The starting design is a nanobody (VHH) directed at an RloB domain-containing protein from Bacteroidota, and it has no well-defined position on that target. Every structure and outcome here is a computed prediction, with nothing measured in the lab.

Target sequence: MGRERVEFLRESNSVNKEKIFVLAFEGNATEEKYFQSFKDSVKFNDEQVFLKLLTRHKKDTKSAPNHVFAKLKREAKDEYTFGKDDELWMIIDTDKWQNIPKIAEDCVKENNMFMAVSNPCFEFWLLLHIKNITEYSPDEQKEIFANSKLSKHGKTYVERKLTEILGSYNKTNPLPNRFLGGLKLAIDQAKKLDNGEEPFPSQLGSHVYKLIEKIKSPND

Starting nanobody: QLQLVESGGGLVQAGGSLRLSCTASGRAFVMGWFRQGPGKEREFVARIFVSAGYTYYADSVKGRFTISRDNAKNTLYLQMNSLKSEDTAVYYCAALMGNSFASRNRYNSWGKGTRVTVSS

Backbone model:
Amino acid sequence: MGRERVEFLRESNSVNKEKIFVLAFEGNATEEKYFQSFKDSVKFNDEQVFLKLLTRHKKDTKSAPNHVFAKLKREAKDEYTFGKDDELWMIIDTDKWQNIPKIAEDCVKENNMFMAVSNPCFEFWLLLHIKNITEYSPDEQKEIFANSKLSKHGKTYVERKLTEILGSYNKTNPLPNRFLGGLKLAIDQAKKLDNGEEPFPSQLGSHVYKLIEKIKSPND
Amino acid sequence: QLQLVESGGGLVQAGGSLRLSCTASGRAFVMGWFRQGPGKEREFVARIFVSAGYTYYADSVKGRFTISRDNAKNTLYLQMNSLKSEDTAVYYCAALMGNSFASRNRYNSWGKGTRVTVSS
Repeated sequence: MGRERVEFLRESNSVNKEKIFVLAFEGNATEEKYFQSFKDSVKFNDEQVFLKLLTRHKKDTKSAPNHVFAKLKREAKDEYTFGKDDELWMIIDTDKWQNIPKIAEDCVKENNMFMAVSNPCFEFWLLLHIKNITEYSPDEQKEIFANSKLSKHGKTYVERKLTEILGSYNKTNPLPNRFLGGLKLAIDQAKKLDNGEEPFPSQLGSHVYKLIEKIKSPND
Repeated sequence: QLQLVESGGGLVQAGGSLRLSCTASGRAFVMGWFRQGPGKEREFVARIFVSAGYTYYADSVKGRFTISRDNAKNTLYLQMNSLKSEDTAVYYCAALMGNSFASRNRYNSWGKGTRVTVSS
């Protein structure tokens, strides 16, 4: 399924790129569509970076972070020789997983395995593109952190905030180009929220900016 | 970056014991010990994940060395037992901060080292 794409990177135009980044996603379309739009944009460093997106199969019911991480390692090692300068990244939401500390430990054991965690979720990273988080009251920030649904099939609190700002928001069709103009704002806010003490945010935050800074165009 | 200060190095007879200490100016995600013997490259000895308490050791020291930490004092320890001449080295305390986790050089804070000499 993904083997042909990995081999293509190694066997074709990848010789013109200095670094390969392989991203794995934890089971919904939002992250993948965001990074695909980023990859197609002028914000991406397409001269020096080759970006490979690993899509979760719909029938994969083992999407806990440690299972996704094992899949990432397998695709890097079983399908193709992973170079020493290449990086594997797992994109993770804290509101869906309880094993994040264990995955961070596994990353420490591997030189080229990384994770980009968003607390509570990737939609918070999107929100940082279009809203200054300091405009929310402490009570509103608590609701963002809890990110509760109003009903079993309803939108989360963060999705409702996105809808309020944008008029509409659908996590399976997020229309990522609406966010990319605010990439600098998102990076600056995520940096301010990052206390520098943890490998992932235990409070509101997103470490997606650390990945973005490695793969964005230097002329931005 | 954290300031890290090692102490407790010295001269010890083979088979003896020594305890190293490292005081840190703040919290880290991982703390560890590395060493550099004469004419050798720096090598991993042991690490501890500060919040979870998990420990890991190089094969050459398993069963002889114990890493531990006093969280209230931000102090890392290395208990070294059954010392051998090949344990002679400068021992460095190192810390991995959350902000260096995404870096390929993950340990971003280093002490100046403390010398351990094991005599026969």

Residues are numbered sequentially along each chain, not by an antibody scheme. All changes are in the nanobody, and each candidate is built from the current lead, the best design so far.

## Candidate 1: Y54N

With the start's placement uncertain, Tyr54 has no assignable contacts. The predicted effect of Y54N is favorable for binding, and this candidate becomes the current lead. Asn54 hydrogen-bonds to target Glu105, so a short polar side chain may help anchor the nanobody against that helix.

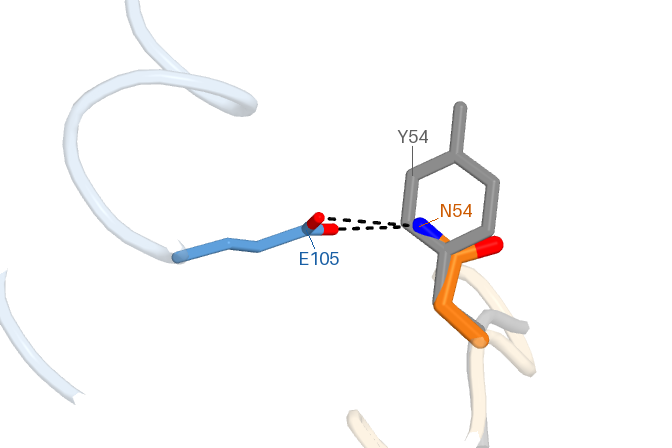
Y54N beside target Glu105, with the old side chain gray, the new one orange and the target's residues blue. Each close-up shows one of several predicted models, with close polar atoms joined by dashes; only those that persist from model to model count as bonds in the text.

## Candidate 2: N54H and R104S

Asn54 bonds to target Glu105, while Arg104 hydrogen-bonds to the backbone of target Lys84 and Asp86 and lies against Asp85 and Glu87. The call for this pair is that predicted binding is down, and the lead stands. Placement becomes uncertain, plausibly because two polar anchors are disturbed at once.

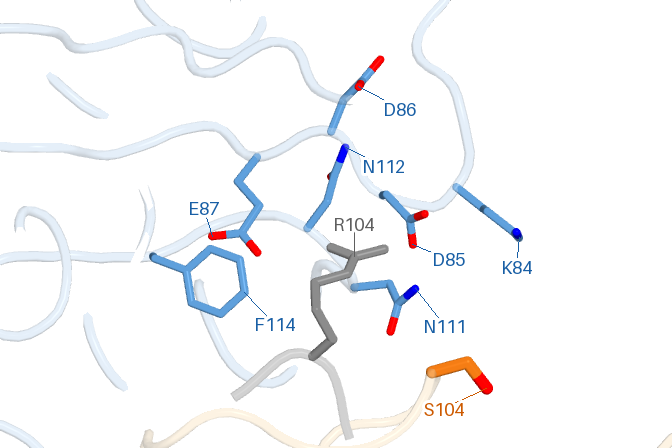
R104S, overlaid on the lead's pose, near target Lys84, Asp85, Asp86 and Glu87.

## Candidate 3: G98F and Y107I

Gly98 grazes the target's Gly196–Pro199 loop and Lys210, and Tyr107 grazes target Val108. With both changes, the nanobody is modelled to bind far more loosely, and neither is kept. No reliable pose emerges. Phenylalanine may crowd the loop, though either change could be responsible.

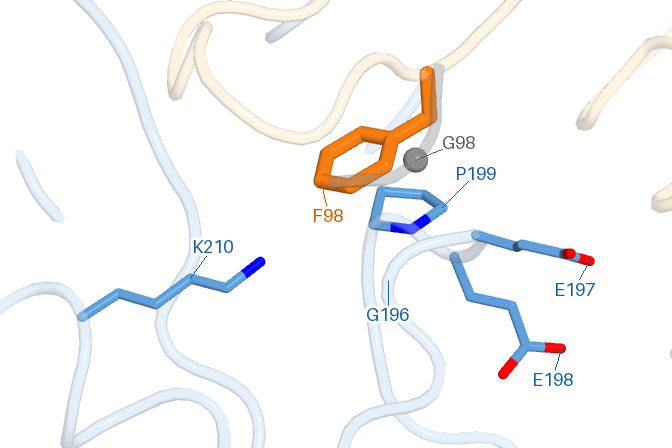
G98F beside target Gly196–Pro199 and Lys210.

## Candidate 4: F101H and S103D

Phe101 rests on target Ala104, Cys107, Val108, Met115 and Pro199, while Ser103 skims target Phe114 and Lys214. This variant is expected to bind much more weakly than the current lead and is dropped. It has no settled position. Polar histidine probably suits the hydrophobic patch poorly, although the new aspartate may contribute.

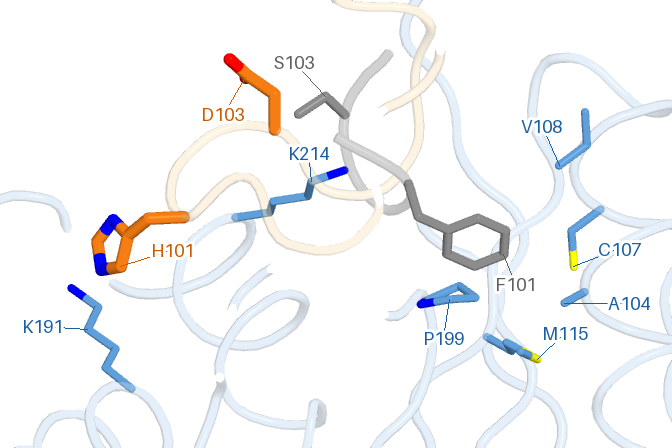
F101H and S103D, overlaid on the lead's pose, near target Cys107, Val108, Pro199 and Lys214.

## Candidate 5: F29W and V30Y

Phe29 leans on target Pro199, and Val30 on target Val108. The computed effect is strongly unfavorable for binding, so the lead is unchanged. The nanobody cannot be placed reliably. Enlarging two neighbors together may overfill the available space.

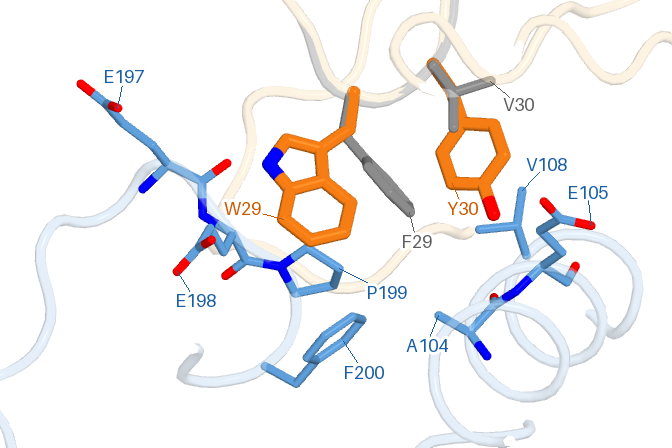
F29W and V30Y, overlaid on the lead's pose, near target Glu105, Val108 and Pro199.

## Candidate 6: A52K

Ala52 just reaches target Glu105. For A52K, predicted binding is sharply down, and alanine stays. The pose becomes uncertain. Although lysine could complement glutamate's charge, it may be too long for this spot.

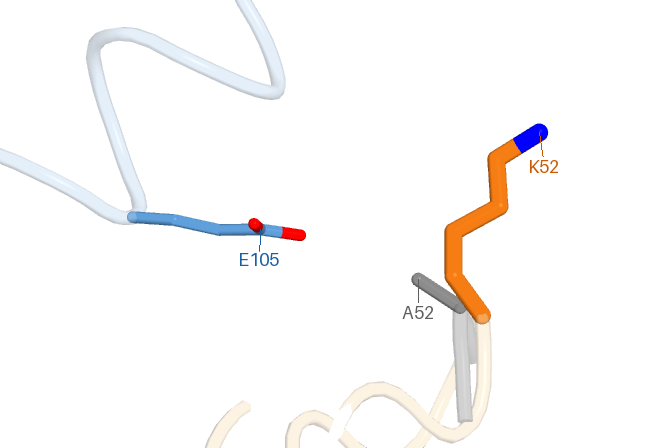
A52K, overlaid on the lead's pose, beside target Glu105.

## Candidate 7: G98N

Gly98, in light contact with the target's Gly196–Pro199 loop and Lys210, now changes alone. With G98N, the nanobody is predicted to bind far more loosely, so glycine remains. Again there is no dependable pose. The asparagine and phenylalanine results both suggest a need for glycine's small size or backbone freedom.

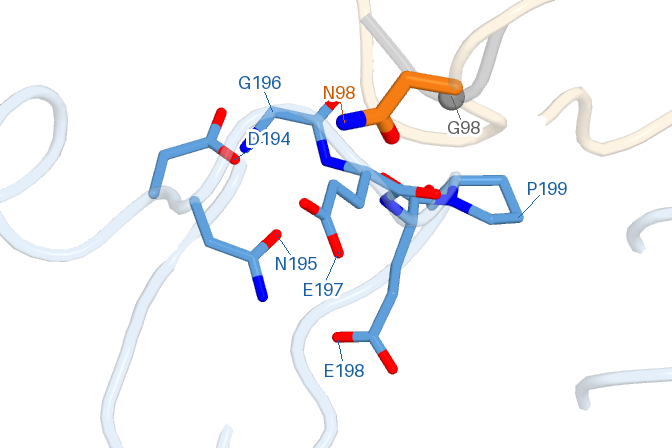
G98N, overlaid on the lead's pose, beside target Asp194–Pro199.

## Candidate 8: R104K

Arg104 engages the target's Lys84–Glu87 stretch through packing and hydrogen bonds to its backbone. The R104K variant is expected to bind more weakly than the current lead and is set aside. Its placement is unresolved. Since lysine preserves the charge, arginine's reach and multiple hydrogen-bond donors probably matter.

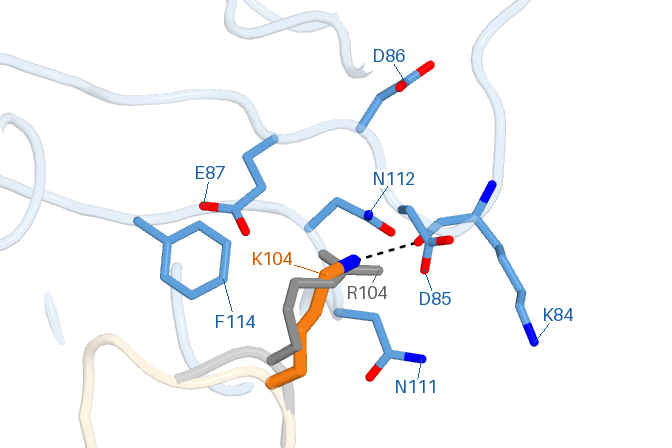
R104K near target Lys84, Asp85, Asp86 and Glu87.

## Candidate 9: A102F

Ala102 sits against target Lys210, and its backbone hydrogen-bonds to target Lys214. The predicted effect of A102F is unfavorable for binding, and the lead holds. The nanobody adopts a different pose in which Phe102 makes no consistent contact, suggesting that the ring is not readily accommodated in this sequence.

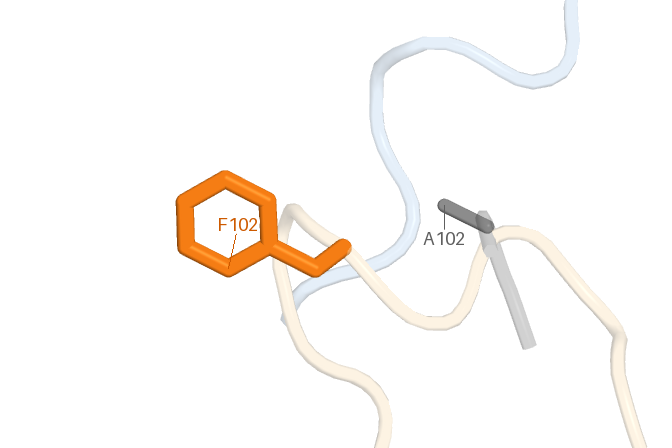
A102F, with the old binder overlaid on the new pose and no target residue close enough to draw.

## Candidate 10: A52S

Ala52 makes only glancing contact with target Glu105. The call for A52S is that predicted binding is up, giving a new lead. Ser52 hydrogen-bonds to Glu105, and the nanobody's Phe29 gains contact with target Val108. Serine seems to supply a donor where lysine is too large.

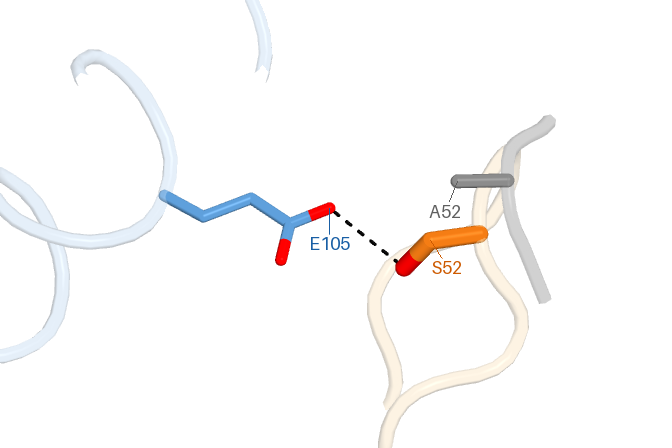
A52S beside target Glu105.

## Candidate 11: L96Y

Leu96 rests against target Val108. With L96Y, modelled binding is far looser, and the change is discarded. Tyr96 still meets Val108, but the nanobody's Phe101 loses that contact, and its Asn99 loses a backbone hydrogen bond with target Gly196. The bulky ring may displace the nanobody's loop.

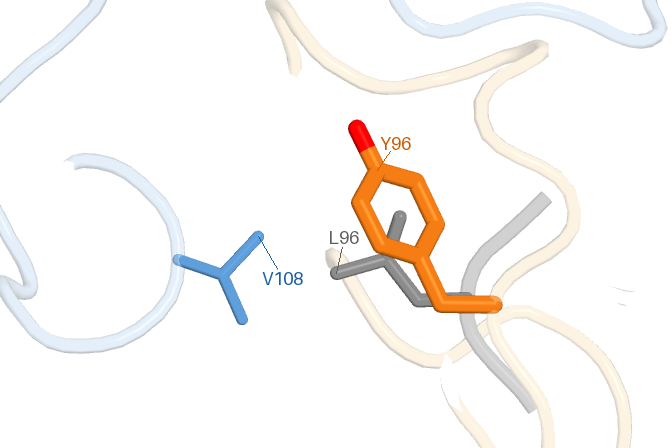
L96Y beside target Val108.

## Candidate 12: L96I and A102F

Leu96 contacts target Val108, while Ala102 contacts target Lys210 and bonds through its backbone to Lys214. This variant is expected to bind more strongly than the current lead and replaces it.

Those contacts persist, and Phe102 adds packing against target Trp89, Pro199 and His207. In the nanobody, Gly98 gains a backbone hydrogen bond with target Gly196 as Asn99 stops packing there, and Arg104 gains a bond to target Asn111's backbone and contact with Asn112. Since A102F alone fares worse in candidate 9, its fit apparently depends on context, perhaps Ile96, Ser52 or both.

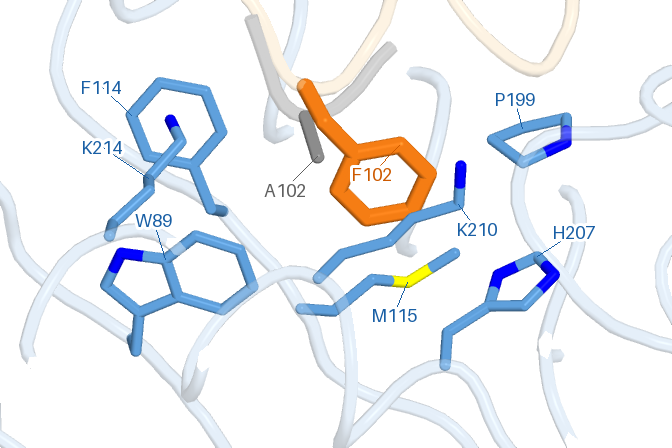
A102F among target Trp89, Pro199, His207, Lys210 and Lys214.

## Candidate 13: F29W and M97T

Phe29 covers target Ala104, Glu105, Val108 and Pro199, whereas Met97 has no consistent partner. The computed effect is favorable for binding, and both changes enter the lead. Trp29 additionally reaches target Glu198, and Thr97 brushes Gly196. The nanobody's Tyr56 loses a hydrogen bond to target Lys109, and its Phe101 loses contact with target Ala104. The broader ring may outweigh these losses when Val30 is retained, but neither change is tested alone.

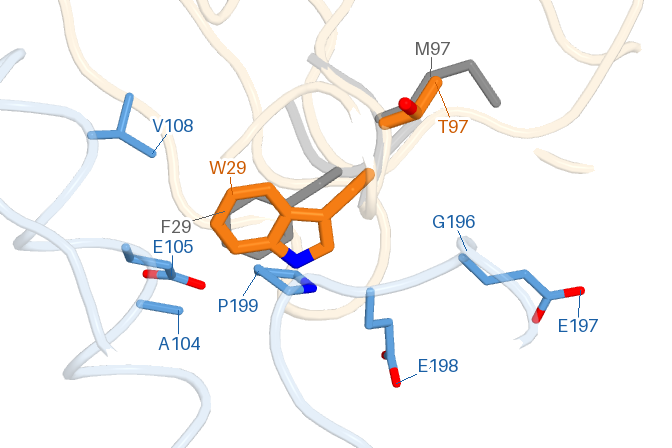
F29W and M97T near target Glu105, Val108, Gly196, Glu198 and Pro199.

## Candidate 14: N99R and Y107R

Asn99 hydrogen-bonds to target Lys210, and Tyr107 skims target Val108. For this pair, predicted binding is down, and neither is kept. Arg99 bonds to target Asp194's backbone and lies against Gly196, but brings positive charge near Lys210. Arg107 bonds to the backbone of target Cys107, Glu110 and Met113, while the nanobody's Arg106 loses its hold on the first two. Repulsion and competition between the neighboring arginines may offset the new bonds.

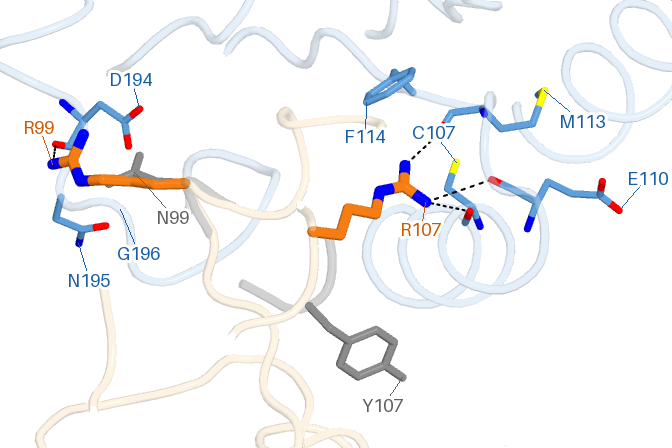
N99R and Y107R near target Cys107, Glu110, Met113, Asp194 and Gly196.

## Candidate 15: N54Y and N99T

Asn54 and Asn99 hydrogen-bond to target Glu105 and Lys210, respectively. With both replaced, the nanobody is predicted to bind more loosely, so the asparagines stay. Tyr54 only grazes Glu105, and Thr99 only grazes target Gly196 and Lys210. Losing the two hydrogen bonds is the likely cost.

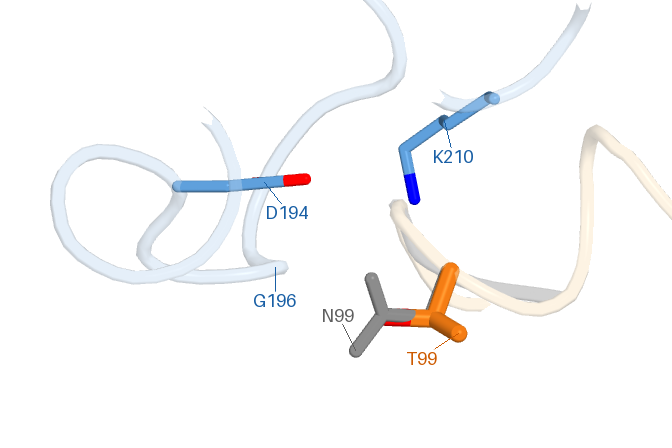
N99T near target Asp194, Gly196 and Lys210.

## Candidate 16: S103A

Ser103 lightly contacts target Phe114. The S103A variant is expected to bind on par with the current lead, which is retained. Ala103 makes the same slight contact, suggesting that the hydroxyl contributes little.

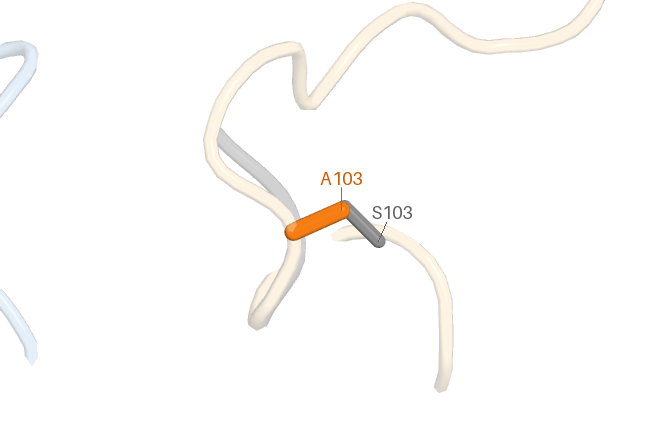
S103A, with no target residue close enough to draw.

## What the target wants from a binder

The best design overall is candidate 13, carrying F29W, A52S, Y54N, L96I, M97T and A102F. Its interface is confidently modelled, and its predicted binding is far better than the start's.

Final nanobody: QLQLVESGGGLVQAGGSLRLSCTASGRAWVMGWFRQGPGKEREFVARIFVSSGNTYYADSVKGRFTISRDNAKNTLYLQMNSLKSEDTAVYYCAAITGNSFFSRNRYNSWGKGTRVTVSS

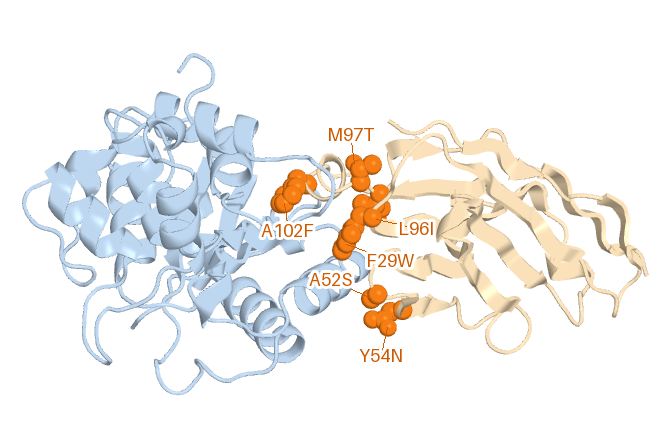
The final complex, with the target pale blue, the binder pale orange and side chains that differ from the start as orange spheres.

The predictions favor a hydrophobic center over target Val108 and Pro199. The nanobody's Trp29 and Phe101 span both, while its Arg47, Phe49 and Ile96 also pack against Val108. In a compatible sequence, Phe102 extends this aromatic surface toward target Trp89 and His207.

Around that center, they favor well-sized polar groups: Ser52 and Asn54 for target Glu105, and neutral Asn99 for target Lys210. Gly98 pairs with the backbone of target Gly196. Arginine suits position 104, where it bonds to target Lys84's backbone and forms a salt bridge with Asp85, and position 106, where it bonds to the backbone of target Cys107, Glu110 and Met113.

The predictions disfavor lysine at nanobody positions 52 and 104, tyrosine at 96 and replacement of Gly98. Less certainly, because the evidence comes from paired changes, they also disfavor a bulky residue at 30, a polar ring at 101, positive charge at 99 and a competing arginine at 107.